Student: The target is a bacterial YdhG-like domain-containing protein: MRPKPPKTPDDYVELQQGWVRHYVEYLREHVQAAAAVTETLMWGHLVYLSDGPVLLIRAEGKRVLFAFWRGKRLQEVAPTLRPVGNYEMATIEIHEGQLPSPAVIESLVSRAVLLNKQLGNPQDVS

The starting binder is a nanobody: EVQLVESGGGLVQAGGSLRLSCVASGITLSEFAGAWYRQPPGNERDWVATIIDGSPEYADSVKGRFTVSRDNAKNTLYLQMNSLEPEDTATYYCWDFERGIWGQGTLVTVSS

Predicted starting complex, target first:
């Protein structure tokens, strides 16, 4: 029997438990409220698209990753963004009790969406 | 030229093991995240495993049998596949999600 691909963002959230599930639900709500983004399940995680990938949400048992493809350019908004990878990505590593405010989330997301509109898909190399 | 190259595929009997490797040329593989997909014959490409910030995640069908890892010193993404089943037969691809680049694929055939 061949396994099916990951199904939906809602299925992903339903698998989470405890404070992690609450945090993912909270982040989903405020990300989608902040800008017109397409929520999808990619690579086994929540991914938000607008002119290419904007951010991902990854739930782990002891932390939630809130990572932005152009997060290095957003550190002024959220100094907790830790540069990762080899290009412009940065993540907020969220532990229990460390949830960003709605205002911070809105600013991160709206600015990240604008960056994709101005600079194009962050995955496109030119 | 920018490309990802998978290797380590081949013919193996059910219950066997293989280790797949993915290396890059023209770019550096993401130190943050990488993923493996597979495409069974005549089917769509399915997600298999992802490693993000050192933490692996797996499709339900491969949990406990496959292990994804990254060796930053060798700039190589690995997929260790144990207890292989005929349903694991597919072309396996690595994916660098920072740059949106697929590899060319390596064929794994698992016989009963």
């Amino acid at each position: 029997m061949r396994p099916k691909p990951p199904k939906t963002p809602d299925d992903y959230v339903e698998l989470q438990q405890g404070w992690v599930r609450h945090y993912v639900e909270y982040l989903r709500e405020h990300v989608q409220a902040a800008a017109a983004v397409t929520e999808t399940l990619m690579w086994g995680h929540l991914v938000y698209l607008s002119d290419g990938p904007v951010l991902l949400i990854r739930a782990e048992g002891k932390r939630v990753l809130f990572a932005f493809w152009r997060g290095k350019r957003l550190q002024e908004v959220a100094p907790t963004l830790r540069p990762v990878g080899n290009y412009e990505m940065a993540t907020i590593e969220i532990h229990e009790g460390q949830l960003p405010s709605p205002a911070v989330i809105e600013s991160l997301v709206s600015r990240a969406v604008l960056l994709n509109k101005q600079l194009g898909n962050p995955q496109d190399v030119s | 030229e920018v490309q990802l190259v998978e290797s380590g595929g081949g013919l193996v009997q059910a219950g066997g093991s293989l280790r797949l490797s993915c290396v890059a040329s023209g770019i550096t593989l993401s130190e943050f995240a990488g993923a493996w997909y597979r495409q069974p014959p005549g089917n769509e490409r399915d997600w298999v495993a992802t490693i993000i910030d050192g933490s692996p995640e797996y499709a339900d069908s491969v949990k406990g049998r496959f292990t994804v890892s990254r060796d930053n010193a060798k700039n190589t993404l690995y997929l260790q596949m144990n207890s292989l089943e005929p349903e694991d037969t597919a072309t396996y691809y690595c994916w660098d999600f920072e740059r949106g680049i697929w590899g060319q694929g390596t064929l794994v055939t698992v016989s009963s």

Where do they meet?

Tutor: The target offers strands bearing Leu56, Arg58 and Arg63, and loops bearing Trp43, Trp69 and Arg82 through Met89. Numbering is sequential along each chain, not by an antibody scheme. None of these binders has been made or tested; structures and outcomes alike are computed.

Student: In which direction does Glu98 to Pro, in the binder's CDR3, push binding?

Tutor: Sharply downward, by prediction. Glu98 packs against target Gly85, Tyr87 and Met89 and hydrogen-bonds to the Asn86 backbone. Proline keeps some packing and bonds to target Trp69 through its backbone, but has no polar side chain for Asn86.

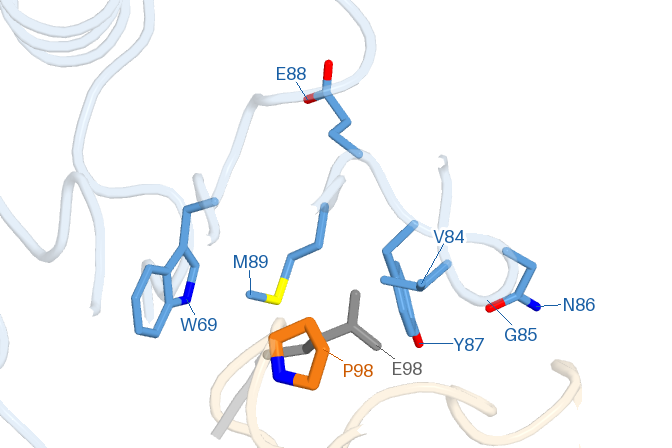
Glu98 to Pro near target Asn86, Tyr87 and Met89, with the old side chain gray, the new orange and the target blue. The close-ups each come from a single predicted structure, whose polar contacts are dashed; the text counts only contacts that most of the models share.

Student: How does binding shift, if at all, with Glu98 to Leu?

Tutor: The predicted shift is steeply downward. Leucine touches only target Tyr87, suggesting that greasy bulk cannot replace the carboxylate's hydrogen bond.

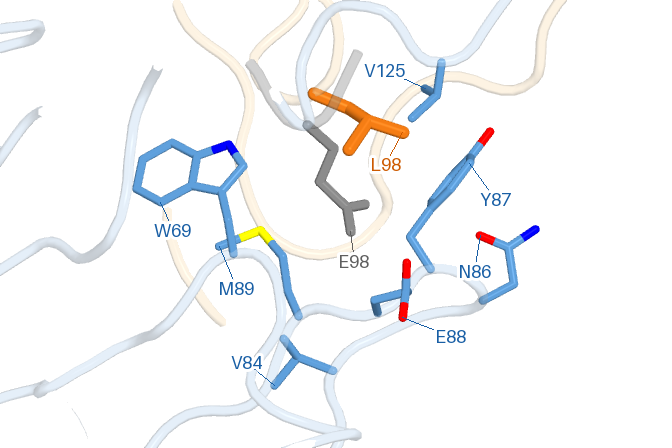
Glu98 to Leu near target Asn86, Tyr87 and Met89.

Student: Is Thr28 to Asn, in CDR1, tighter or looser?

Tutor: Neither; predicted affinity is about the same. Packing against target Asn86 gives way to a backbone hydrogen bond with it, apparently an even trade. Threonine stays.

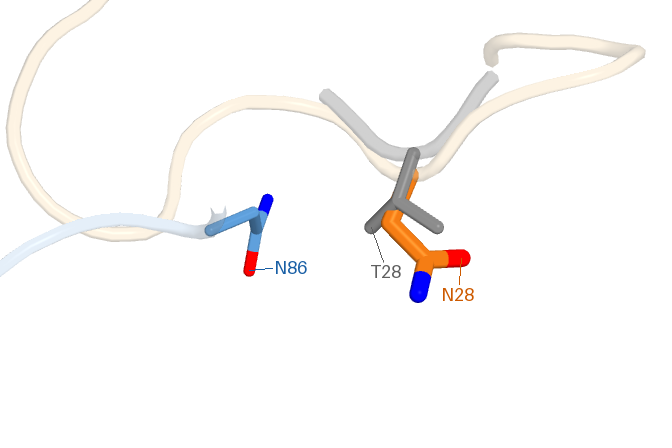
Thr28 to Asn beside target Asn86.

Student: How does Arg99 to Pro, in CDR3, compare with the best design so far?

Tutor: It probably underperforms badly. Arginine hydrogen-bonds to target Tyr87 and packs on it and Val125; proline keeps only Val125. Neighboring Glu98 also loses its bond to target Asn86, perhaps because proline constrains the loop.

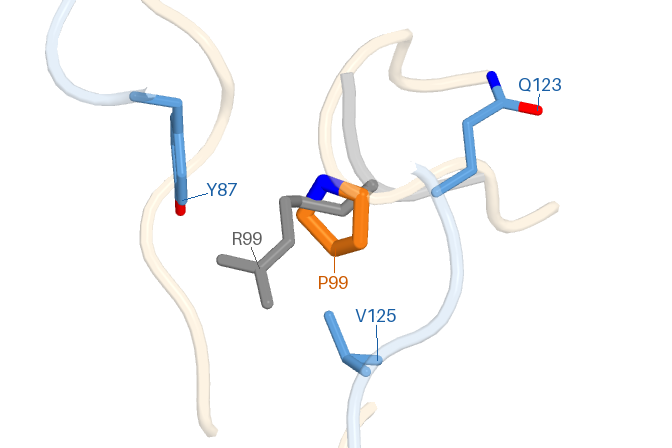
Arg99 to Pro near target Tyr87 and Val125.

Student: Does Arg99 to Gly favor or disfavor binding?

Tutor: It is predicted to favor binding, and is carried forward. The contacts with target Tyr87 give way to a backbone-to-backbone bond with Val125, while binder Thr28 and Ser30 gain bonds to target Asn86 and Gly85. Arginine is thus dispensable, and backbone freedom may matter more.

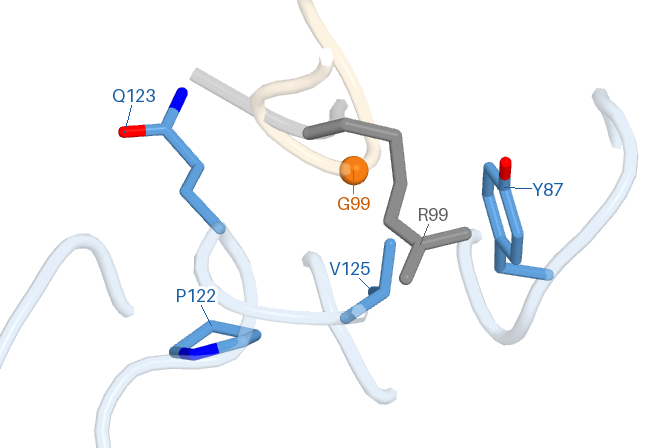
Arg99 to Gly near target Tyr87 and Val125.

Student: Which way does Ser55 to Gly, in CDR2, push binding?

Tutor: Upward in the prediction, so it is kept too. Serine's hydrogen bond to target Glu60 goes, and the backbones of binder Gly54 and Gly55 bond to target Arg58. The turn may settle more comfortably against that strand.

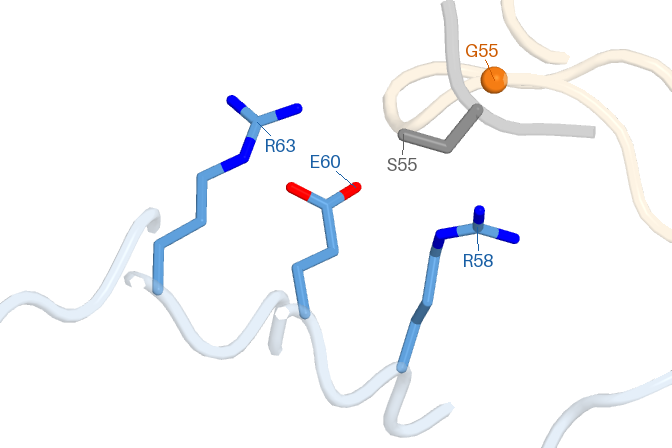
Ser55 to Gly near target Arg58, Glu60 and Arg63.

Student: How does binding shift with Gly54 to Thr plus Phe97 to Tyr?

Tutor: Far downward, as modelled. In CDR2, position 54 loses its bond to target Arg58. In CDR3, phenylalanine packs against target Trp43, Leu56 and Trp69, whereas tyrosine packs only on Trp43, though its backbone bonds to Trp69. A strained turn or a hydroxyl in greasy surroundings could be responsible.

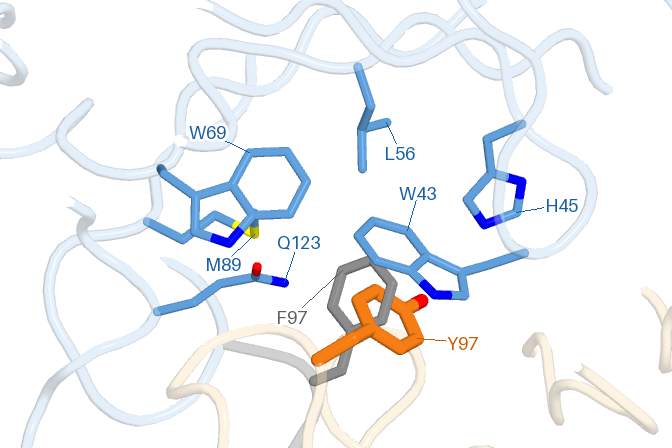
Phe97 to Tyr near target Trp43, Leu56 and Trp69.

Student: Is the variant with Trp95 to Ala and Phe97 to Met tighter or looser?

Tutor: Tighter by prediction, and it becomes the best design so far. In CDR3, Ala95 still touches target Trp43 but gives up Gln123. Met97 keeps target Trp43 and Leu56, exchanging Trp69 for Met89. Binder Ala35 now reaches Trp43, and Glu31 bonds to target Gly85. Less bulk may allow a closer fit, though neither mutation can be credited alone.

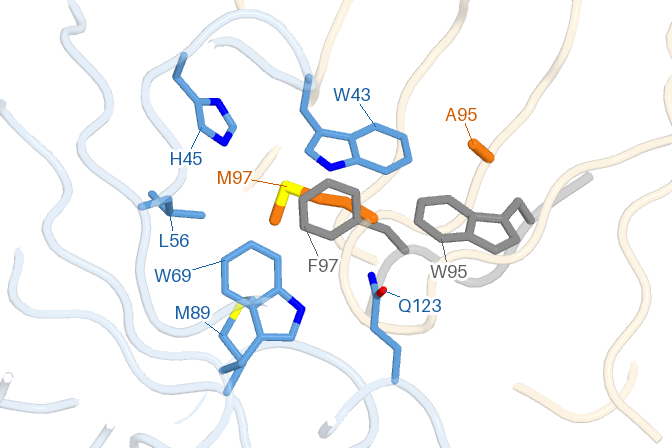
Trp95 to Ala and Phe97 to Met near target Trp43, Leu56 and Met89.

Student: How does Glu98 to Phe compare with that design?

Tutor: It probably underperforms by a wide margin. Glu98 by now hydrogen-bonds to the target backbone from Asn86 through Met89. Phenylalanine instead packs against target Leu56, Trp69 and their neighbors, and the binder shifts position. The new hydrophobic contacts apparently cannot repay the lost polar anchor.

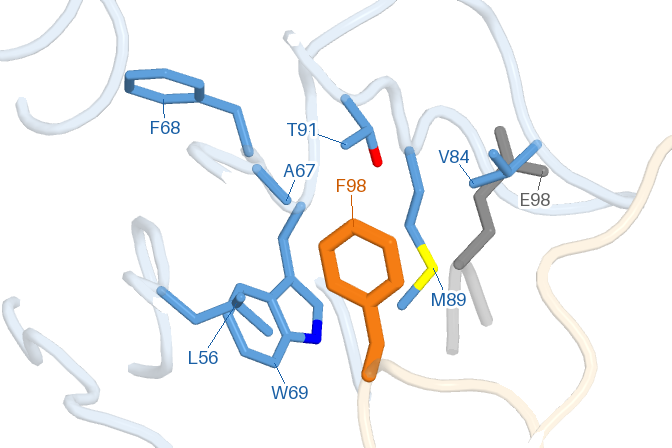
Glu98 to Phe near target Leu56, Trp69 and Met89, with the old binder laid onto the new pose.

Student: Does Gly100 to Thr, in CDR3, favor binding?

Tutor: It is predicted to disfavor binding strongly. Glycine only grazes target Gln123, and the variant has no reliable placement, so contacts cannot explain this. The loop may need glycine's flexibility.

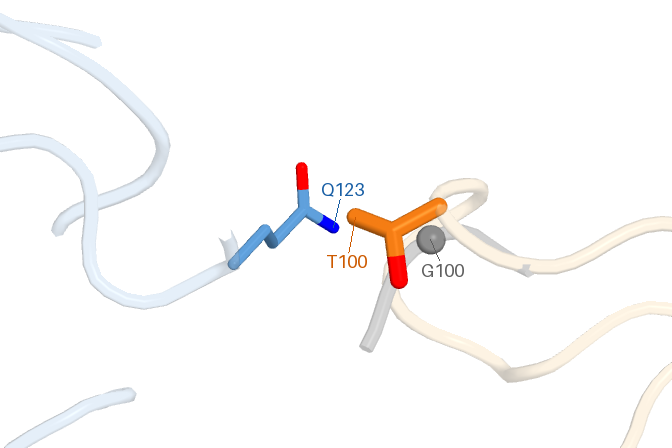
Gly100 to Thr near target Gln123, with the variant laid onto the earlier design's pose.

Student: In which direction does Asp96 to Ser, also in CDR3, push binding?

Tutor: Nowhere much, by prediction. Aspartate just brushes target Trp43 and Tyr87, and serine makes no lasting contact, so little seems at stake. Aspartate stays.

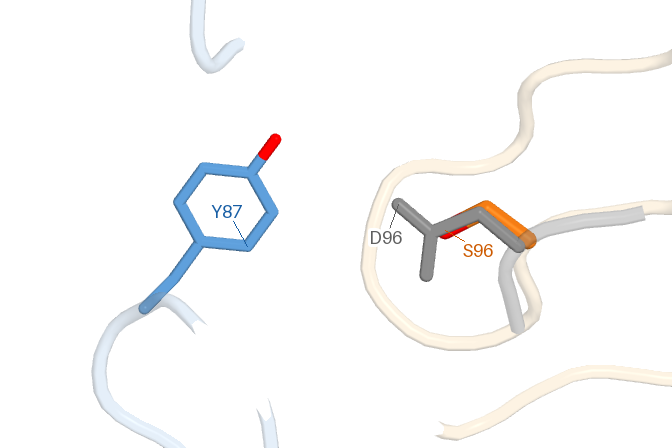
Asp96 to Ser near target Tyr87.

Student: How does binding shift with Ile51 to Arg, in CDR2?

Tutor: The computed shift is downward. Isoleucine hardly meets target Arg58, and arginine finds no steady partner. The harm looks indirect: binder Thr50 and Ile52 lose backbone bonds to target Arg58 and Arg63.

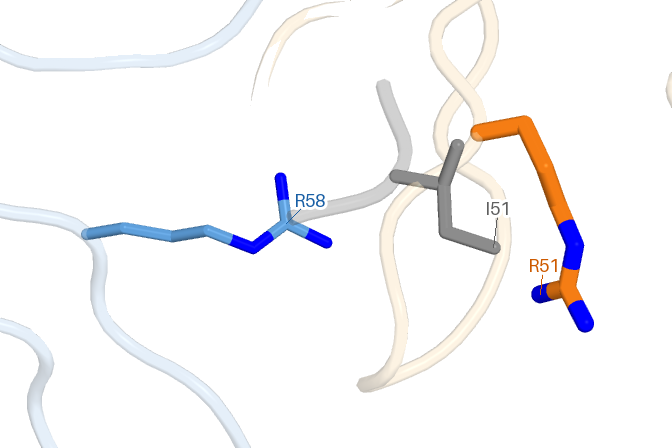
Ile51 to Arg near target Arg58.

Student: Is Asp53 to Glu with Ala95 to Leu tighter or looser?

Tutor: Looser, in the model. In CDR2, Glu53 keeps aspartate's salt bridges to target Arg63 and Arg82 but loses the backbone bond to Arg63 and the packing on Val84. Leu95 still touches target Trp43, while binder Ala35 no longer does. Extra length at either position might spoil the fit.

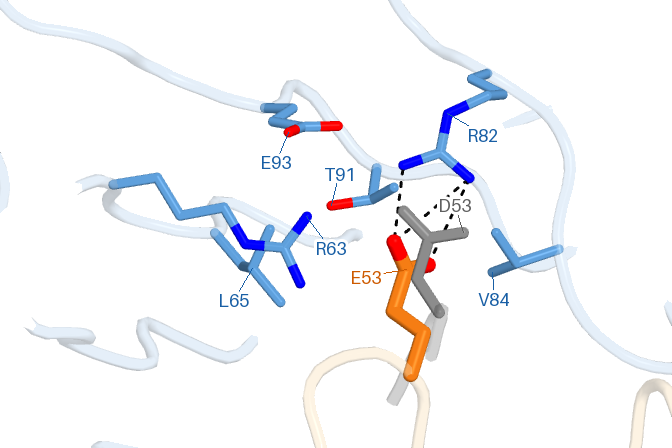
Asp53 to Glu near target Arg63, Arg82 and Val84.

Student: How do Thr50 to Ala and Gly99 to Ala fare together?

Tutor: They probably fall far short of the best design so far. In CDR2, position 50 loses its hydrogen bonds to target Trp43 and Arg58. Ala99 packs on target Tyr87, which glycine only skims, but binder Glu31 lets go of target Gly85. Either mutation could be at fault.

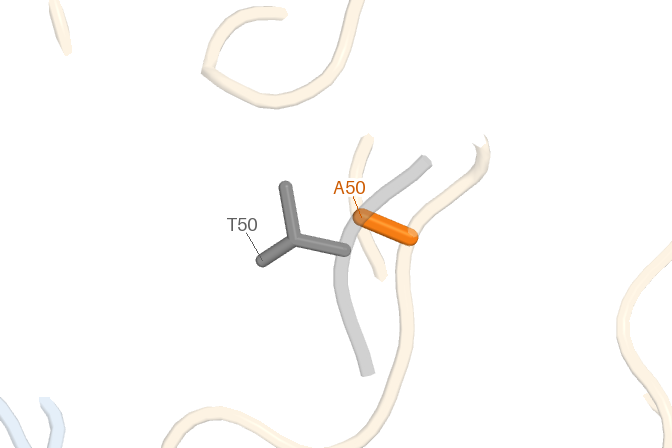
Thr50 to Ala, with the old binder laid onto the new pose and no target residue close enough to draw.

Student: Does Gly55 to Tyr favor or disfavor binding?

Tutor: Neither, by prediction, so glycine stays. Tyrosine keeps the backbone bond to target Arg58 and adds packing on Glu60 and Arg63, while binder Ile52 and Asp53 lose their backbone bonds to Arg63. Gains and losses seem to cancel, so smallness is no requirement here.

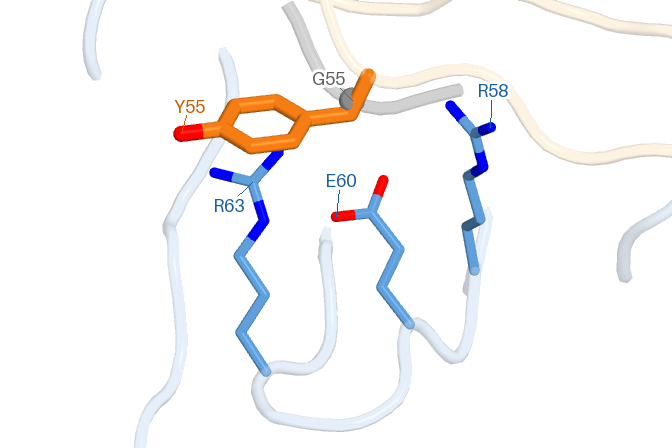
Gly55 to Tyr near target Arg58, Glu60 and Arg63.

Student: Which way do Asp53 to Gly and Met97 to Ser push binding?

Tutor: Far downward, as computed. Gly53 forfeits both salt bridges, and Ser97 keeps target Trp43 but no longer reaches Leu56 or Met89. Charge pairing and hydrophobic packing go together, so their shares are unclear.

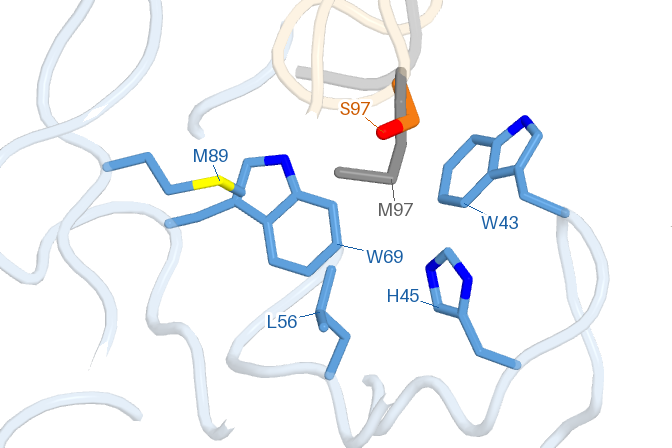
Met97 to Ser near target Trp43, Leu56 and Met89.

Student: How does binding shift with Asp53 to Gln alone?

Tutor: It is predicted to drop steeply. Glutamine keeps the backbone bond to target Arg63 and the packing on Val84, but cannot form salt bridges with Arg63 and Arg82. Negative charge seems valuable here, despite target Glu93 nearby.

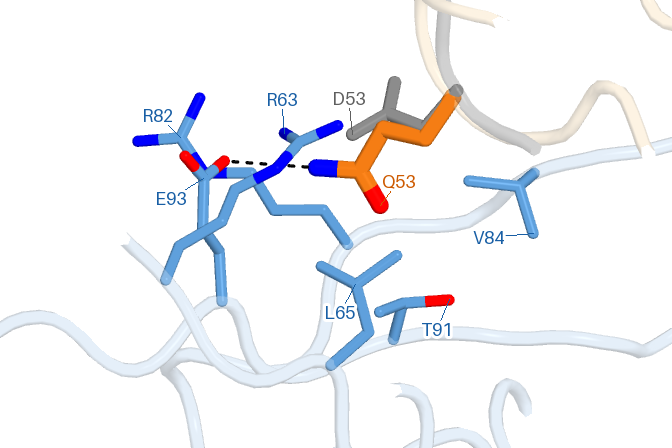
Asp53 to Gln near target Arg63, Arg82 and Glu93.

Student: Which design is best overall?

Tutor: The one combining Ser55 to Gly, Trp95 to Ala, Phe97 to Met and Arg99 to Gly, predicted to bind far better than the start: EVQLVESGGGLVQAGGSLRLSCVASGITLSEFAGAWYRQPPGNERDWVATIIDGGPEYADSVKGRFTVSRDNAKNTLYLQMNSLEPEDTATYYCADMEGGIWGQGTLVTVSS

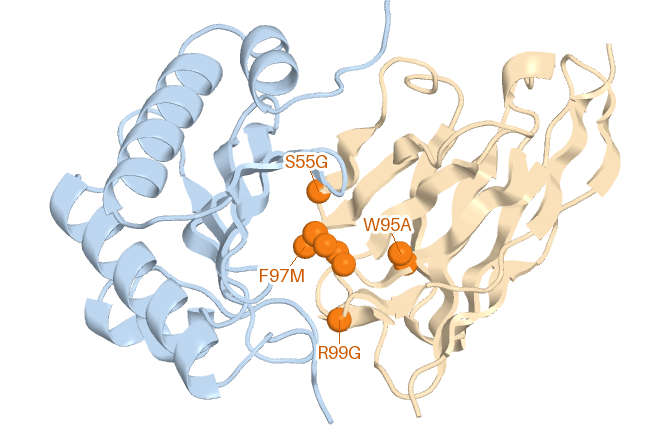
The final complex, with the target pale blue, the binder pale orange and side chains that differ from the start as orange spheres.

Student: What does this target want from a binder?

Tutor: The predictions favor two acidic anchors: Glu98 to hydrogen-bond with the target backbone from Asn86 to Met89, and Asp53 to pair with target Arg63 and Arg82. Around target Trp43 they favor the binder's Tyr37, Trp47 and Thr50, plus a small Ala95 together with a flexible, hydrophobic Met97 reaching target Leu56 and Met89. They favor glycine at binder positions 99 and 100, and glycine or tyrosine over serine at 55, while 28 and 96 tolerate the polar swaps tried.

They argue against proline or hydrophobic residues at 98, losing the charge at 53, proline at 99, threonine at 100 and arginine at 51. Threonine at 54 and tyrosine or serine at 97 are also suspect, though each is seen only alongside another mutation.